# Refining a nanobody against a DUF2442 protein

A lone cysteine sits in the binding site, midway along a stretch of strand that carries a glutamate at either end. It belongs to the target, a DUF2442 domain-containing protein from Leptolyngbyaceae.

The target sequence: MTLATQIASDIEQGVEPVEARYLPESRELEIRFNTGACYRWPVDSLQMQEKTADGWLDVSAPANEQLTNVRLWPHKEVVEFADIEQCFEVSALMRGQLGSKRWMQKLLS

The starting binder, a nanobody (VHH): QVQLVESGGGLVQAGGSLRLSCAASRSISSFLAIGWYRQAPGKQRELVADIMDNGIIYYADSVKGRFTIARDNAKNTAYLQMNSLKPEDTAVYYCNAAARGARLLRLWGQGTQVTVSS

Co-folded model of the target and the binder:
């Protein structure tokens, strides 16, 4: 969490996500806040991984059917595609961080 | 690889107490959250309690006031103190964590049985 993100969080006490959903027509994750603001990220740009015998392997985001069950954890800091157990930290998404530094470099190239 | 190992389950009479432990194979100071889910036969797995790295704690309504979660980063262990146990608390309890690294990983333990007799 950057200093700017920490300061914004302290100033906007009580601002929190209230809904997360998947938008199949655009293949986007959407998070709506209690202020009414909505943020969207392309699911195909989110780093997703599967556990293998040799560790965690990057995988493509699956078809729409496996992405529809989206939930916020009770503390609202984690959003999850529950059917595939892919988790993302909300504050990281808000900073534009969609995966590891290596993943982000791949997206920018 | 990070492993979560639960312990402390068992059989107890209603009104009794148990303390669950979840030991991690690496530092839990890097975990965004650690806690417990439980699953009774024929029911869906439910979140019981978890504790975030910033100290924010969640309890399910059914356990508030009876269960207490804590984390001990020095021992890489989370604890769930379960007091005033009821037969309805009978379930397999699974340690669960959101571990930071290159990305956020969801980790599960293998589970420990808690049985509360009337």
């Amino acid at each position: 969490m950057t200093l700017a993100t920490q300061i914004a969080s302290d100033i906007e006490q009580g601002v929190e996500p209230v809904e997360a959903r998947y938008l199949p027509e655009s293949r986007e994750l959407e998070i709506r806040f209690n202020t009414g603001a909505c943020y969207r990220w392309p699911v195909d740009s989110l780093q997703m991984q599967e556990k293998t015998a040799d560790g965690w392997l990057d995988v493509s985001a699956p078809a729409n059917e496996q992405l529809t069950n989206v939930r916020l954890w009770p503390h609202k800091e984690v959003v999850e595609f529950a059917d595939i157990e892919q988790c993302f930290e909300v504050s990281a998404l808000m900073r534009g961080q969609l995966g590891s530094k290596r993943w982000m470099q791949k997206l920018l190239s | 690889q990070v492993q979560l190992v639960e312990s402390g389950g068992g059989l107890v009479q209603a009104g009794g107490s148990l303390r669950l432990s979840c030991a991690a194979s690496r530092s839990i100071s890097s975990f965004l959250a650690i806690g417990w889910y439980r699953q009774a036969p024929g029911k869906q797995r439910e979140l019981v309690a978890d504790i975030m790295d910033n100290g924010i704690i969640y309890y399910a309504d059914s356990v508030k006031g009876r269960f207490t979660i804590a984390r001990d980063n020095a021992k890489n262990t989370a604890y769930l103190q379960m007091n005033s146990l009821k037969p309805e608390d009978t379930a397999v309890y699974y340690c669960n964590a959101a571990a930071r690294g290159a990305r956020l990983l969801r980790l599960w333990g293998q589970g420990t049985q808690v049985t509360v007799s009337s």

Residues are numbered sequentially along each chain, not by an antibody scheme. All structures and outcomes here are computed, and none has been checked by experiment. Each trial makes substitutions in the baseline, meaning the best design so far, and is compared with it.

## Trial 1: A to L at position 98

The binder's A98, in CDR3, rests against the target's W73. The bottom line on leucine here is poorer predicted binding.

L98 keeps W73 and reaches the target's V78 and C87, while the binder's R106 loses its packing against E80. The larger side chain may crowd a patch that its CDR3 neighbors already fill. A98 stays.

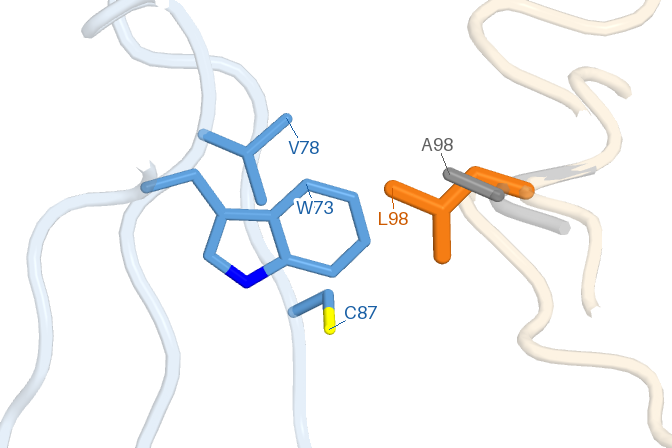
A to L at position 98 beside the target's W73, V78 and C87, with the old side chain gray, the new one orange and target residues blue. In every panel, a dashed line is a polar contact in that particular model; a bond that most other predictions lack is treated as absent in the text.

## Trial 2: L to K at position 32

L32, in the binder's CDR1, lies against the target's E89. With lysine there, the binder is predicted to hold the target more loosely than the baseline does.

K32 touches V78 and forms a salt bridge with E89, but the binder's L104 loses contact with that glutamate. The ion pair probably does not repay the cost of placing a charge in a partly nonpolar spot. L32 stays.

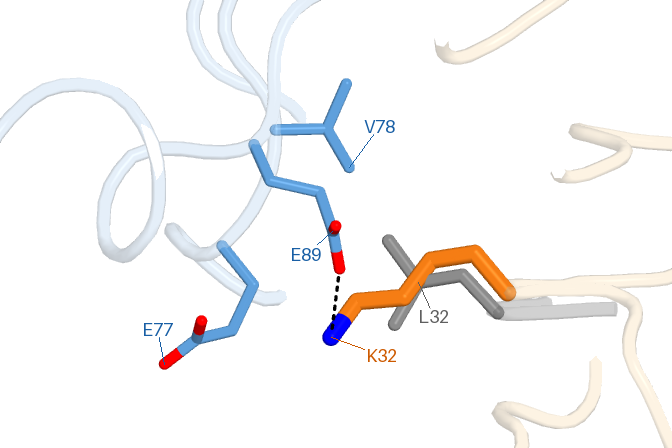
L to K at position 32, with the target's E77, V78 and E89.

## Trial 3: R to T at position 106

The binder's R106, in CDR3, stretches across the target's W73, E80 and C87, pairing with E80 but lying near the like-charged R71. By the model's reckoning, the threonine variant is a far weaker binder than the baseline.

The variant finds no reliable placement on the target. Threonine is probably too short to cover this surface, and the substitution is dropped.

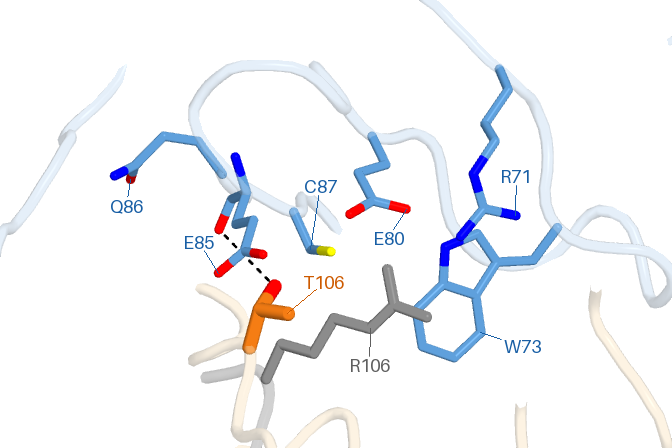
R to T at position 106, with the target's R71, W73, E80 and C87.

## Trial 4: L to K at position 104

L104, in the binder's CDR3, nestles among the target's V78, C87, F88 and E89. Swapping in lysine is expected to leave a much weaker binder.

No dependable complex emerges. Despite the nearby glutamate, this niche is largely nonpolar, and burying a charge there is likely costly. L104 stays.

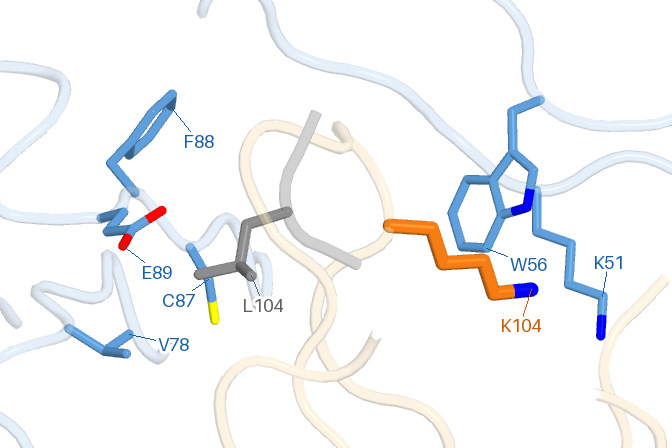
L to K at position 104, laid onto the earlier design's pose, with the target's V78, C87, F88 and E89.

## Trial 5: R to K at position 103

The binder's R103, also in CDR3, leans on the target's Q47 and Q49 and hydrogen-bonds to Q86. For lysine, the verdict is improved predicted binding.

K103 still lies along both glutamines but trades the Q86 bond for hydrogen bonds to the backbone of Q47 and C87. Its compact ammonium group may fit between backbone carbonyls better than arginine's broad guanidinium. This design becomes the baseline.

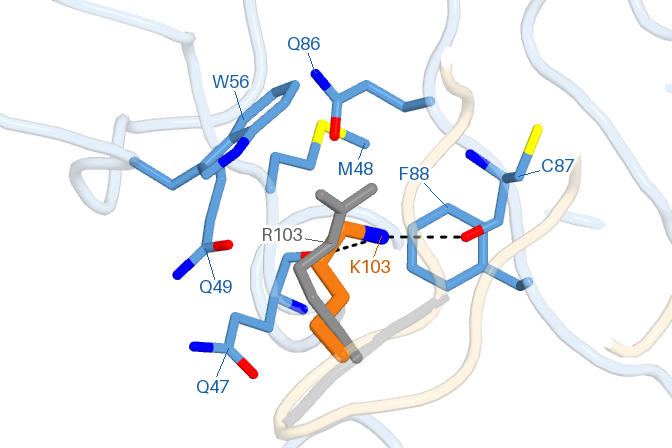
R to K at position 103, with the target's Q47, Q49, Q86 and C87.

## Trial 6: L to V at position 104

The binder's L104 still meets the target's V78, C87, F88 and E89. After the change to valine, the modelled grip is looser than the baseline's.

V104 gains a backbone-to-backbone hydrogen bond with C87 but no longer reaches V78, and the binder's K103 loses its bond to the C87 backbone. Valine appears too short to fill the niche, so leucine remains.

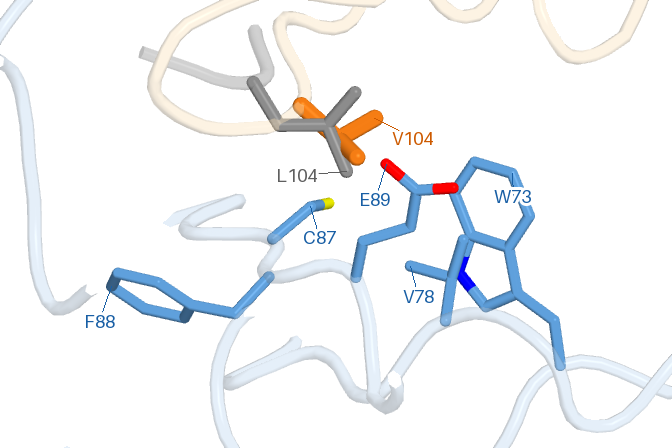
L to V at position 104, with the target's V78, C87, F88 and E89.

## Trial 7: R to M at position 106

The binder's R106 covers the target's W73, E80 and C87, with a salt bridge to E80. The model rates the methionine variant a stronger binder than the baseline.

M106 gives up the salt bridge, keeps the packing and adds E85. The binder's framework Y37 gains a hydrogen bond to the target's R71, although its W108 loses one to E85. Taken with the threonine result, this suggests that a long, flexible side chain matters more here than charge. M106 is carried forward.

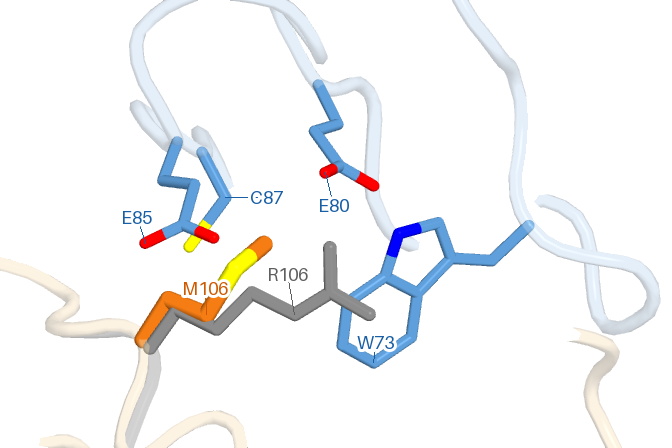
R to M at position 106, with the target's W73, E80, E85 and C87.

## Trial 8: M to T at position 52 and A to G at position 102

In the binder, M52 of CDR2 touches the target's H75 and E77, while A102 of CDR3 makes a backbone-to-backbone hydrogen bond with S100. Together, the substitutions are predicted to strengthen binding.

T52 touches only H75, and G102 just grazes S100. The binder's W108 regains its hydrogen bond to E85, while its D53 comes near the like-charged E77. These contacts do not clearly explain the gain, and neither substitution can take the credit alone. Both enter the baseline.

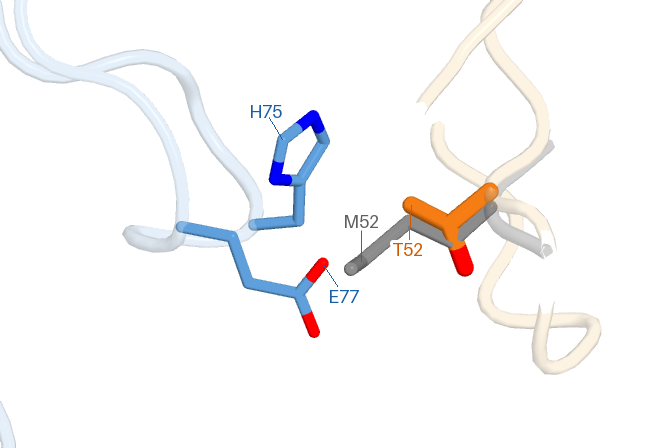
M to T at position 52, with the target's H75 and E77.

## Trial 9: L to R at position 32

The binder's L32 now sits against the target's V78 and E89. With arginine, the upshot is far poorer predicted binding.

R32 forms salt bridges with E77 and E89 but leaves V78, and the binder's framework R45 loses its salt bridge to E85. As with lysine, a long charged side chain seems a poor fit even when it finds partners. L32 stays.

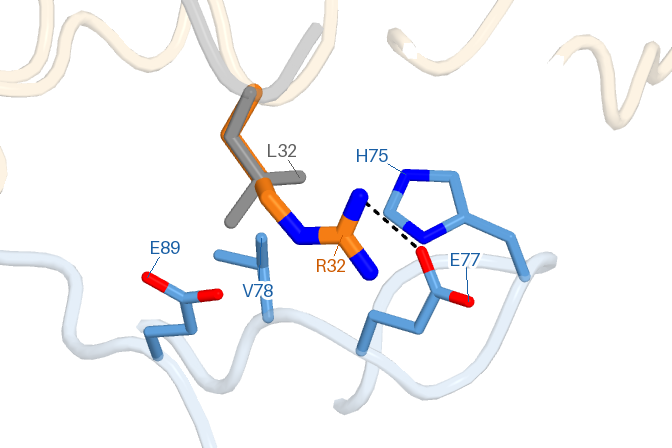
L to R at position 32, with the target's E77, V78 and E89.

## Trial 10: L to Y at position 32

The same binder leucine, resting on the target's V78 and E89, becomes tyrosine. Afterward, the binder is expected to hold on much more loosely than the baseline does.

Y32 contacts W73, E77 and V78 but not E89, and the binder's K103 loses its bonds to the target backbone. The bulky ring may shift how CDR3 sits. The baseline stands.

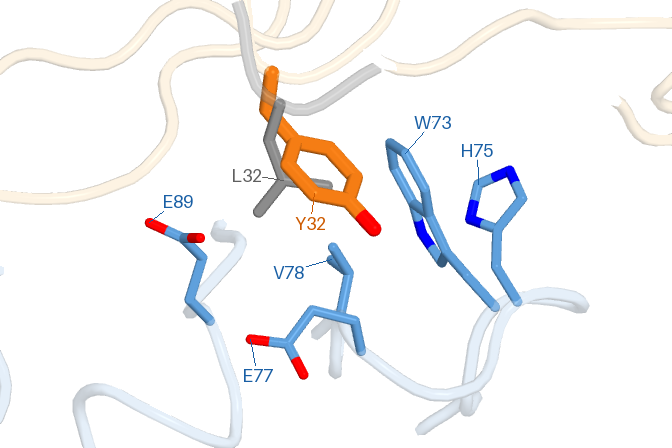
L to Y at position 32, with the target's W73, E77, V78 and E89.

## Trial 11: L to V at position 107

L107, in the binder's CDR3, touches the target's W56. As modelled, the valine variant is about as good a binder as the baseline.

V107 makes no consistent contact with the target, so this touch appears dispensable, perhaps because the binder's L105 also covers W56. With nothing gained, L107 stays.

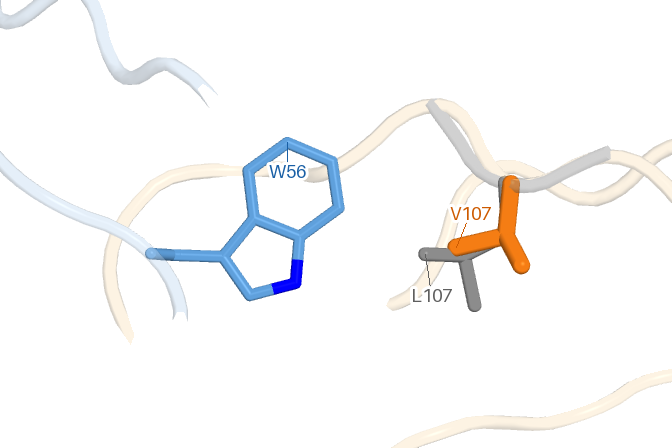
L to V at position 107, with the target's W56.

## Trial 12: L to V at position 32

The binder's L32 again starts against the target's V78 and E89. Swapping in valine is predicted to leave a roughly equally good binder.

V32 keeps those contacts and adds E77. Set beside lysine, arginine and tyrosine, it suggests that this position suits a modest aliphatic side chain. The baseline keeps leucine.

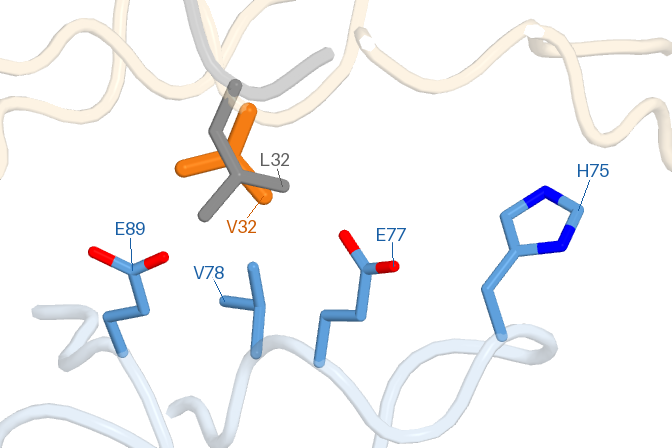
L to V at position 32, with the target's E77, V78 and E89.

## Trial 13: D to V at position 50

D50, in the binder's CDR2, hydrogen-bonds to the target's H75. The bottom line on valine is much poorer predicted binding.

V50 still touches the histidine but cannot hydrogen-bond through its side chain. That polar link probably helps anchor CDR2, and D50 is retained.

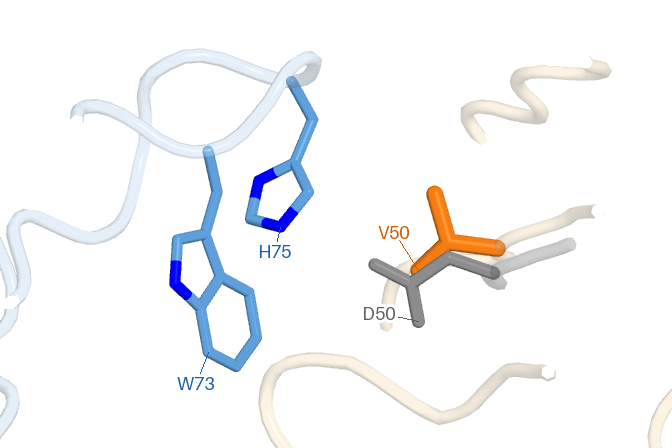
D to V at position 50, with the target's W73 and H75.

## Trial 14: L to P at position 104

The binder's L104 fills the space by the target's V78, C87, F88 and E89. After the change to proline, the computed hold is far looser than the baseline's.

The model cannot place this variant with confidence. Proline lacks leucine's reach, has no backbone NH and restricts the loop's shape, any of which could unseat CDR3. It is discarded.

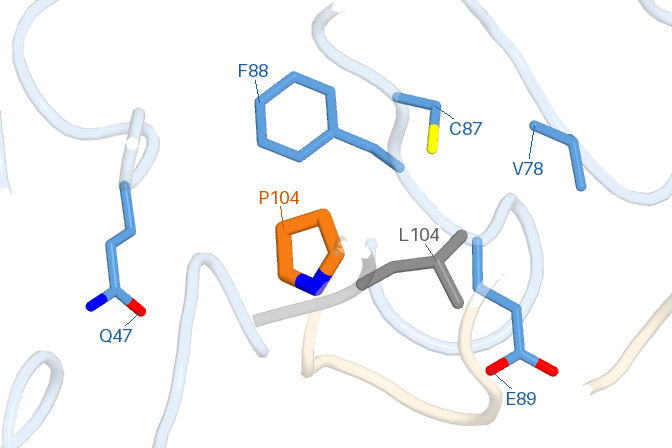
L to P at position 104, laid onto the earlier design's pose, with the target's V78, C87, F88 and E89.

## Trial 15: I to Y at position 56 and L to I at position 104

The binder's I56, in CDR2, only brushes the target's H75 and E77, while L104 occupies its niche by V78, C87, F88 and E89. By the model's reckoning, the double variant is a far weaker binder.

Y56 settles against H75. I104, like valine, gains a backbone hydrogen bond with C87 and loses V78, and the binder's K103 lets go of the Q47 backbone. Branching close to the backbone may suit position 104 poorly, but the tyrosine could share the blame. Neither is kept.

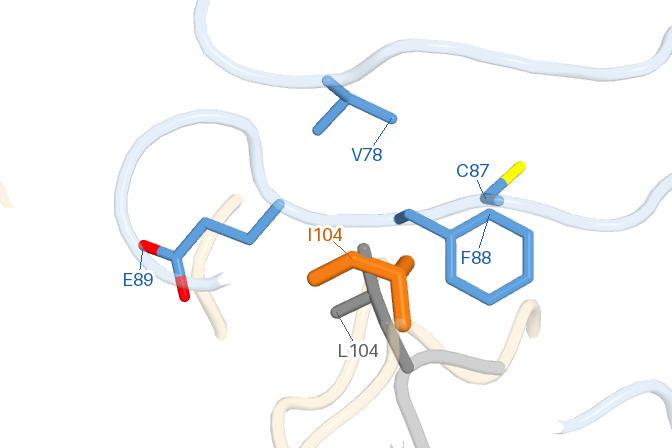
L to I at position 104, with the target's V78, C87, F88 and E89.

## Trial 16: K to D at position 103

The binder's K103 lies along the target's Q47 and Q49 and hydrogen-bonds to the backbone of Q47 and C87. Putting in aspartate is expected to leave a much weaker binder.

No convincing binding mode appears. Aspartate is short and negative, so it cannot donate lysine's hydrogen bonds and is probably unwelcome beside backbone carbonyls. K103 stays.

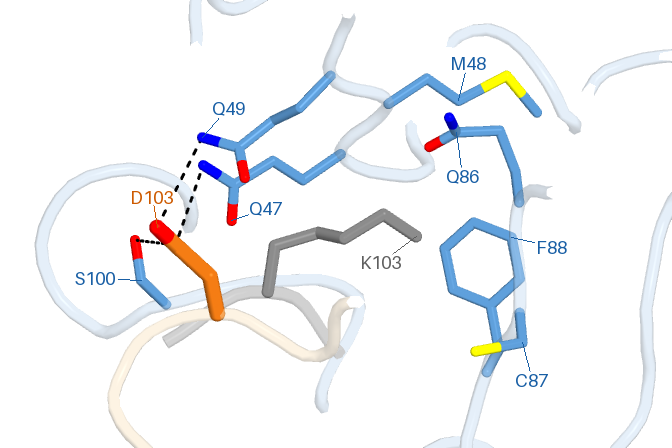
K to D at position 103, with the target's Q47, Q49, Q86 and C87.

## Trial 17: N to R at position 96 and L to W at position 104

In the binder's CDR3, N96 skims the target's W73, and L104 sits against V78, C87, F88 and E89. The verdict on the pair is far poorer predicted binding.

The variant has no trustworthy docked position. Tryptophan may overfill the leucine's niche, but arginine also adds bulk and charge, and their effects cannot be separated. Both are dropped.

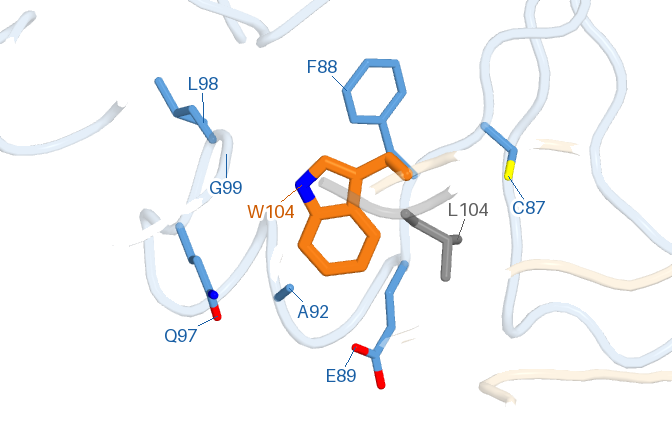
L to W at position 104, with the target's C87, F88 and E89.

## Trial 18: T to M at position 52 and K to R at position 103

The binder's T52 touches the target's H75, while K103 lies against Q47 and Q49 and bonds to the backbone of Q47 and C87. With both starting residues restored, the binder is predicted to hold on far more loosely than the baseline does.

M52 regains E77, and R103 hydrogen-bonds to Q49 and Q86 instead of the backbone. This agrees with the preference for lysine in trial 5, though the methionine's share is unknown. The baseline stands.

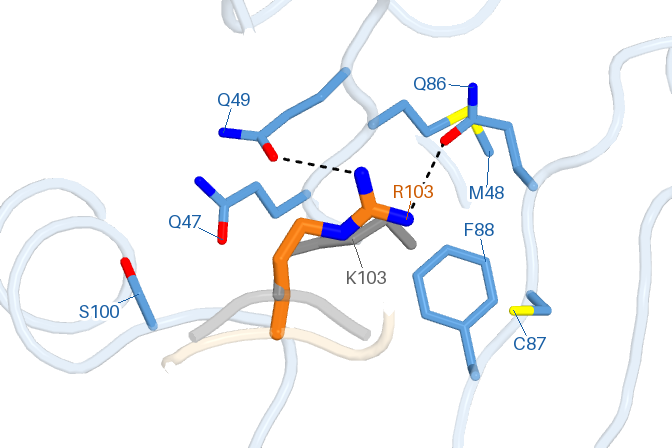
K to R at position 103, with the target's Q47, Q49, Q86 and C87.

## The best design

The best design comes from trial 8 and is predicted to bind far better than the start, with a confidently modelled interface. It carries M to T at position 52, A to G at position 102, R to K at position 103 and R to M at position 106.

Its sequence: QVQLVESGGGLVQAGGSLRLSCAASRSISSFLAIGWYRQAPGKQRELVADITDNGIIYYADSVKGRFTIARDNAKNTAYLQMNSLKPEDTAVYYCNAAARGGKLLMLWGQGTQVTVSS

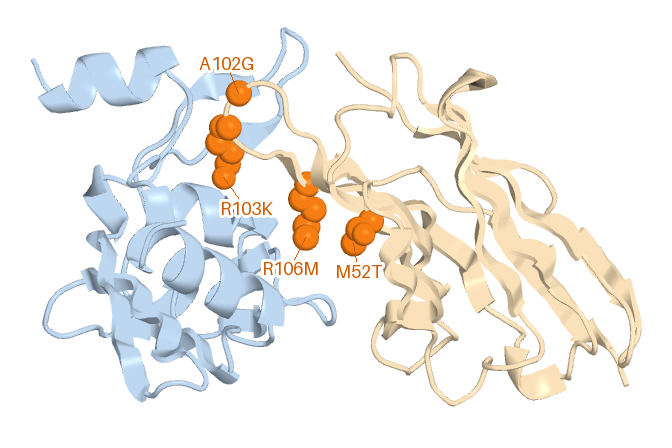
The final complex, with the target pale blue, the binder pale orange and the side chains that differ from the start as orange spheres.

## What this target wants from a binder

The predictions favor a CDR3 fitted closely around the target's C87 strand. Binder position 104 does best with leucine, reaching V78 as well as C87, F88 and E89. Position 103 favors lysine, bonding to the backbone of Q47 and C87. Position 106 favors a long side chain across W73 and E80, with methionine ahead of arginine.

Around this core, the predictions favor a small residue at binder position 98, leucine or valine at 32, and an aspartate at 50 to hydrogen-bond with the target's H75. T52 and G102 are supported only as a pair, and position 107 tolerates valine.

They argue against shortening or charging position 104, making 103 acidic, putting threonine at 106, or placing long basic or bulky aromatic residues at 32. Although the site is rich in glutamates, the added salt bridges bring no predicted gain, and side chains that fit the available space appear to matter more.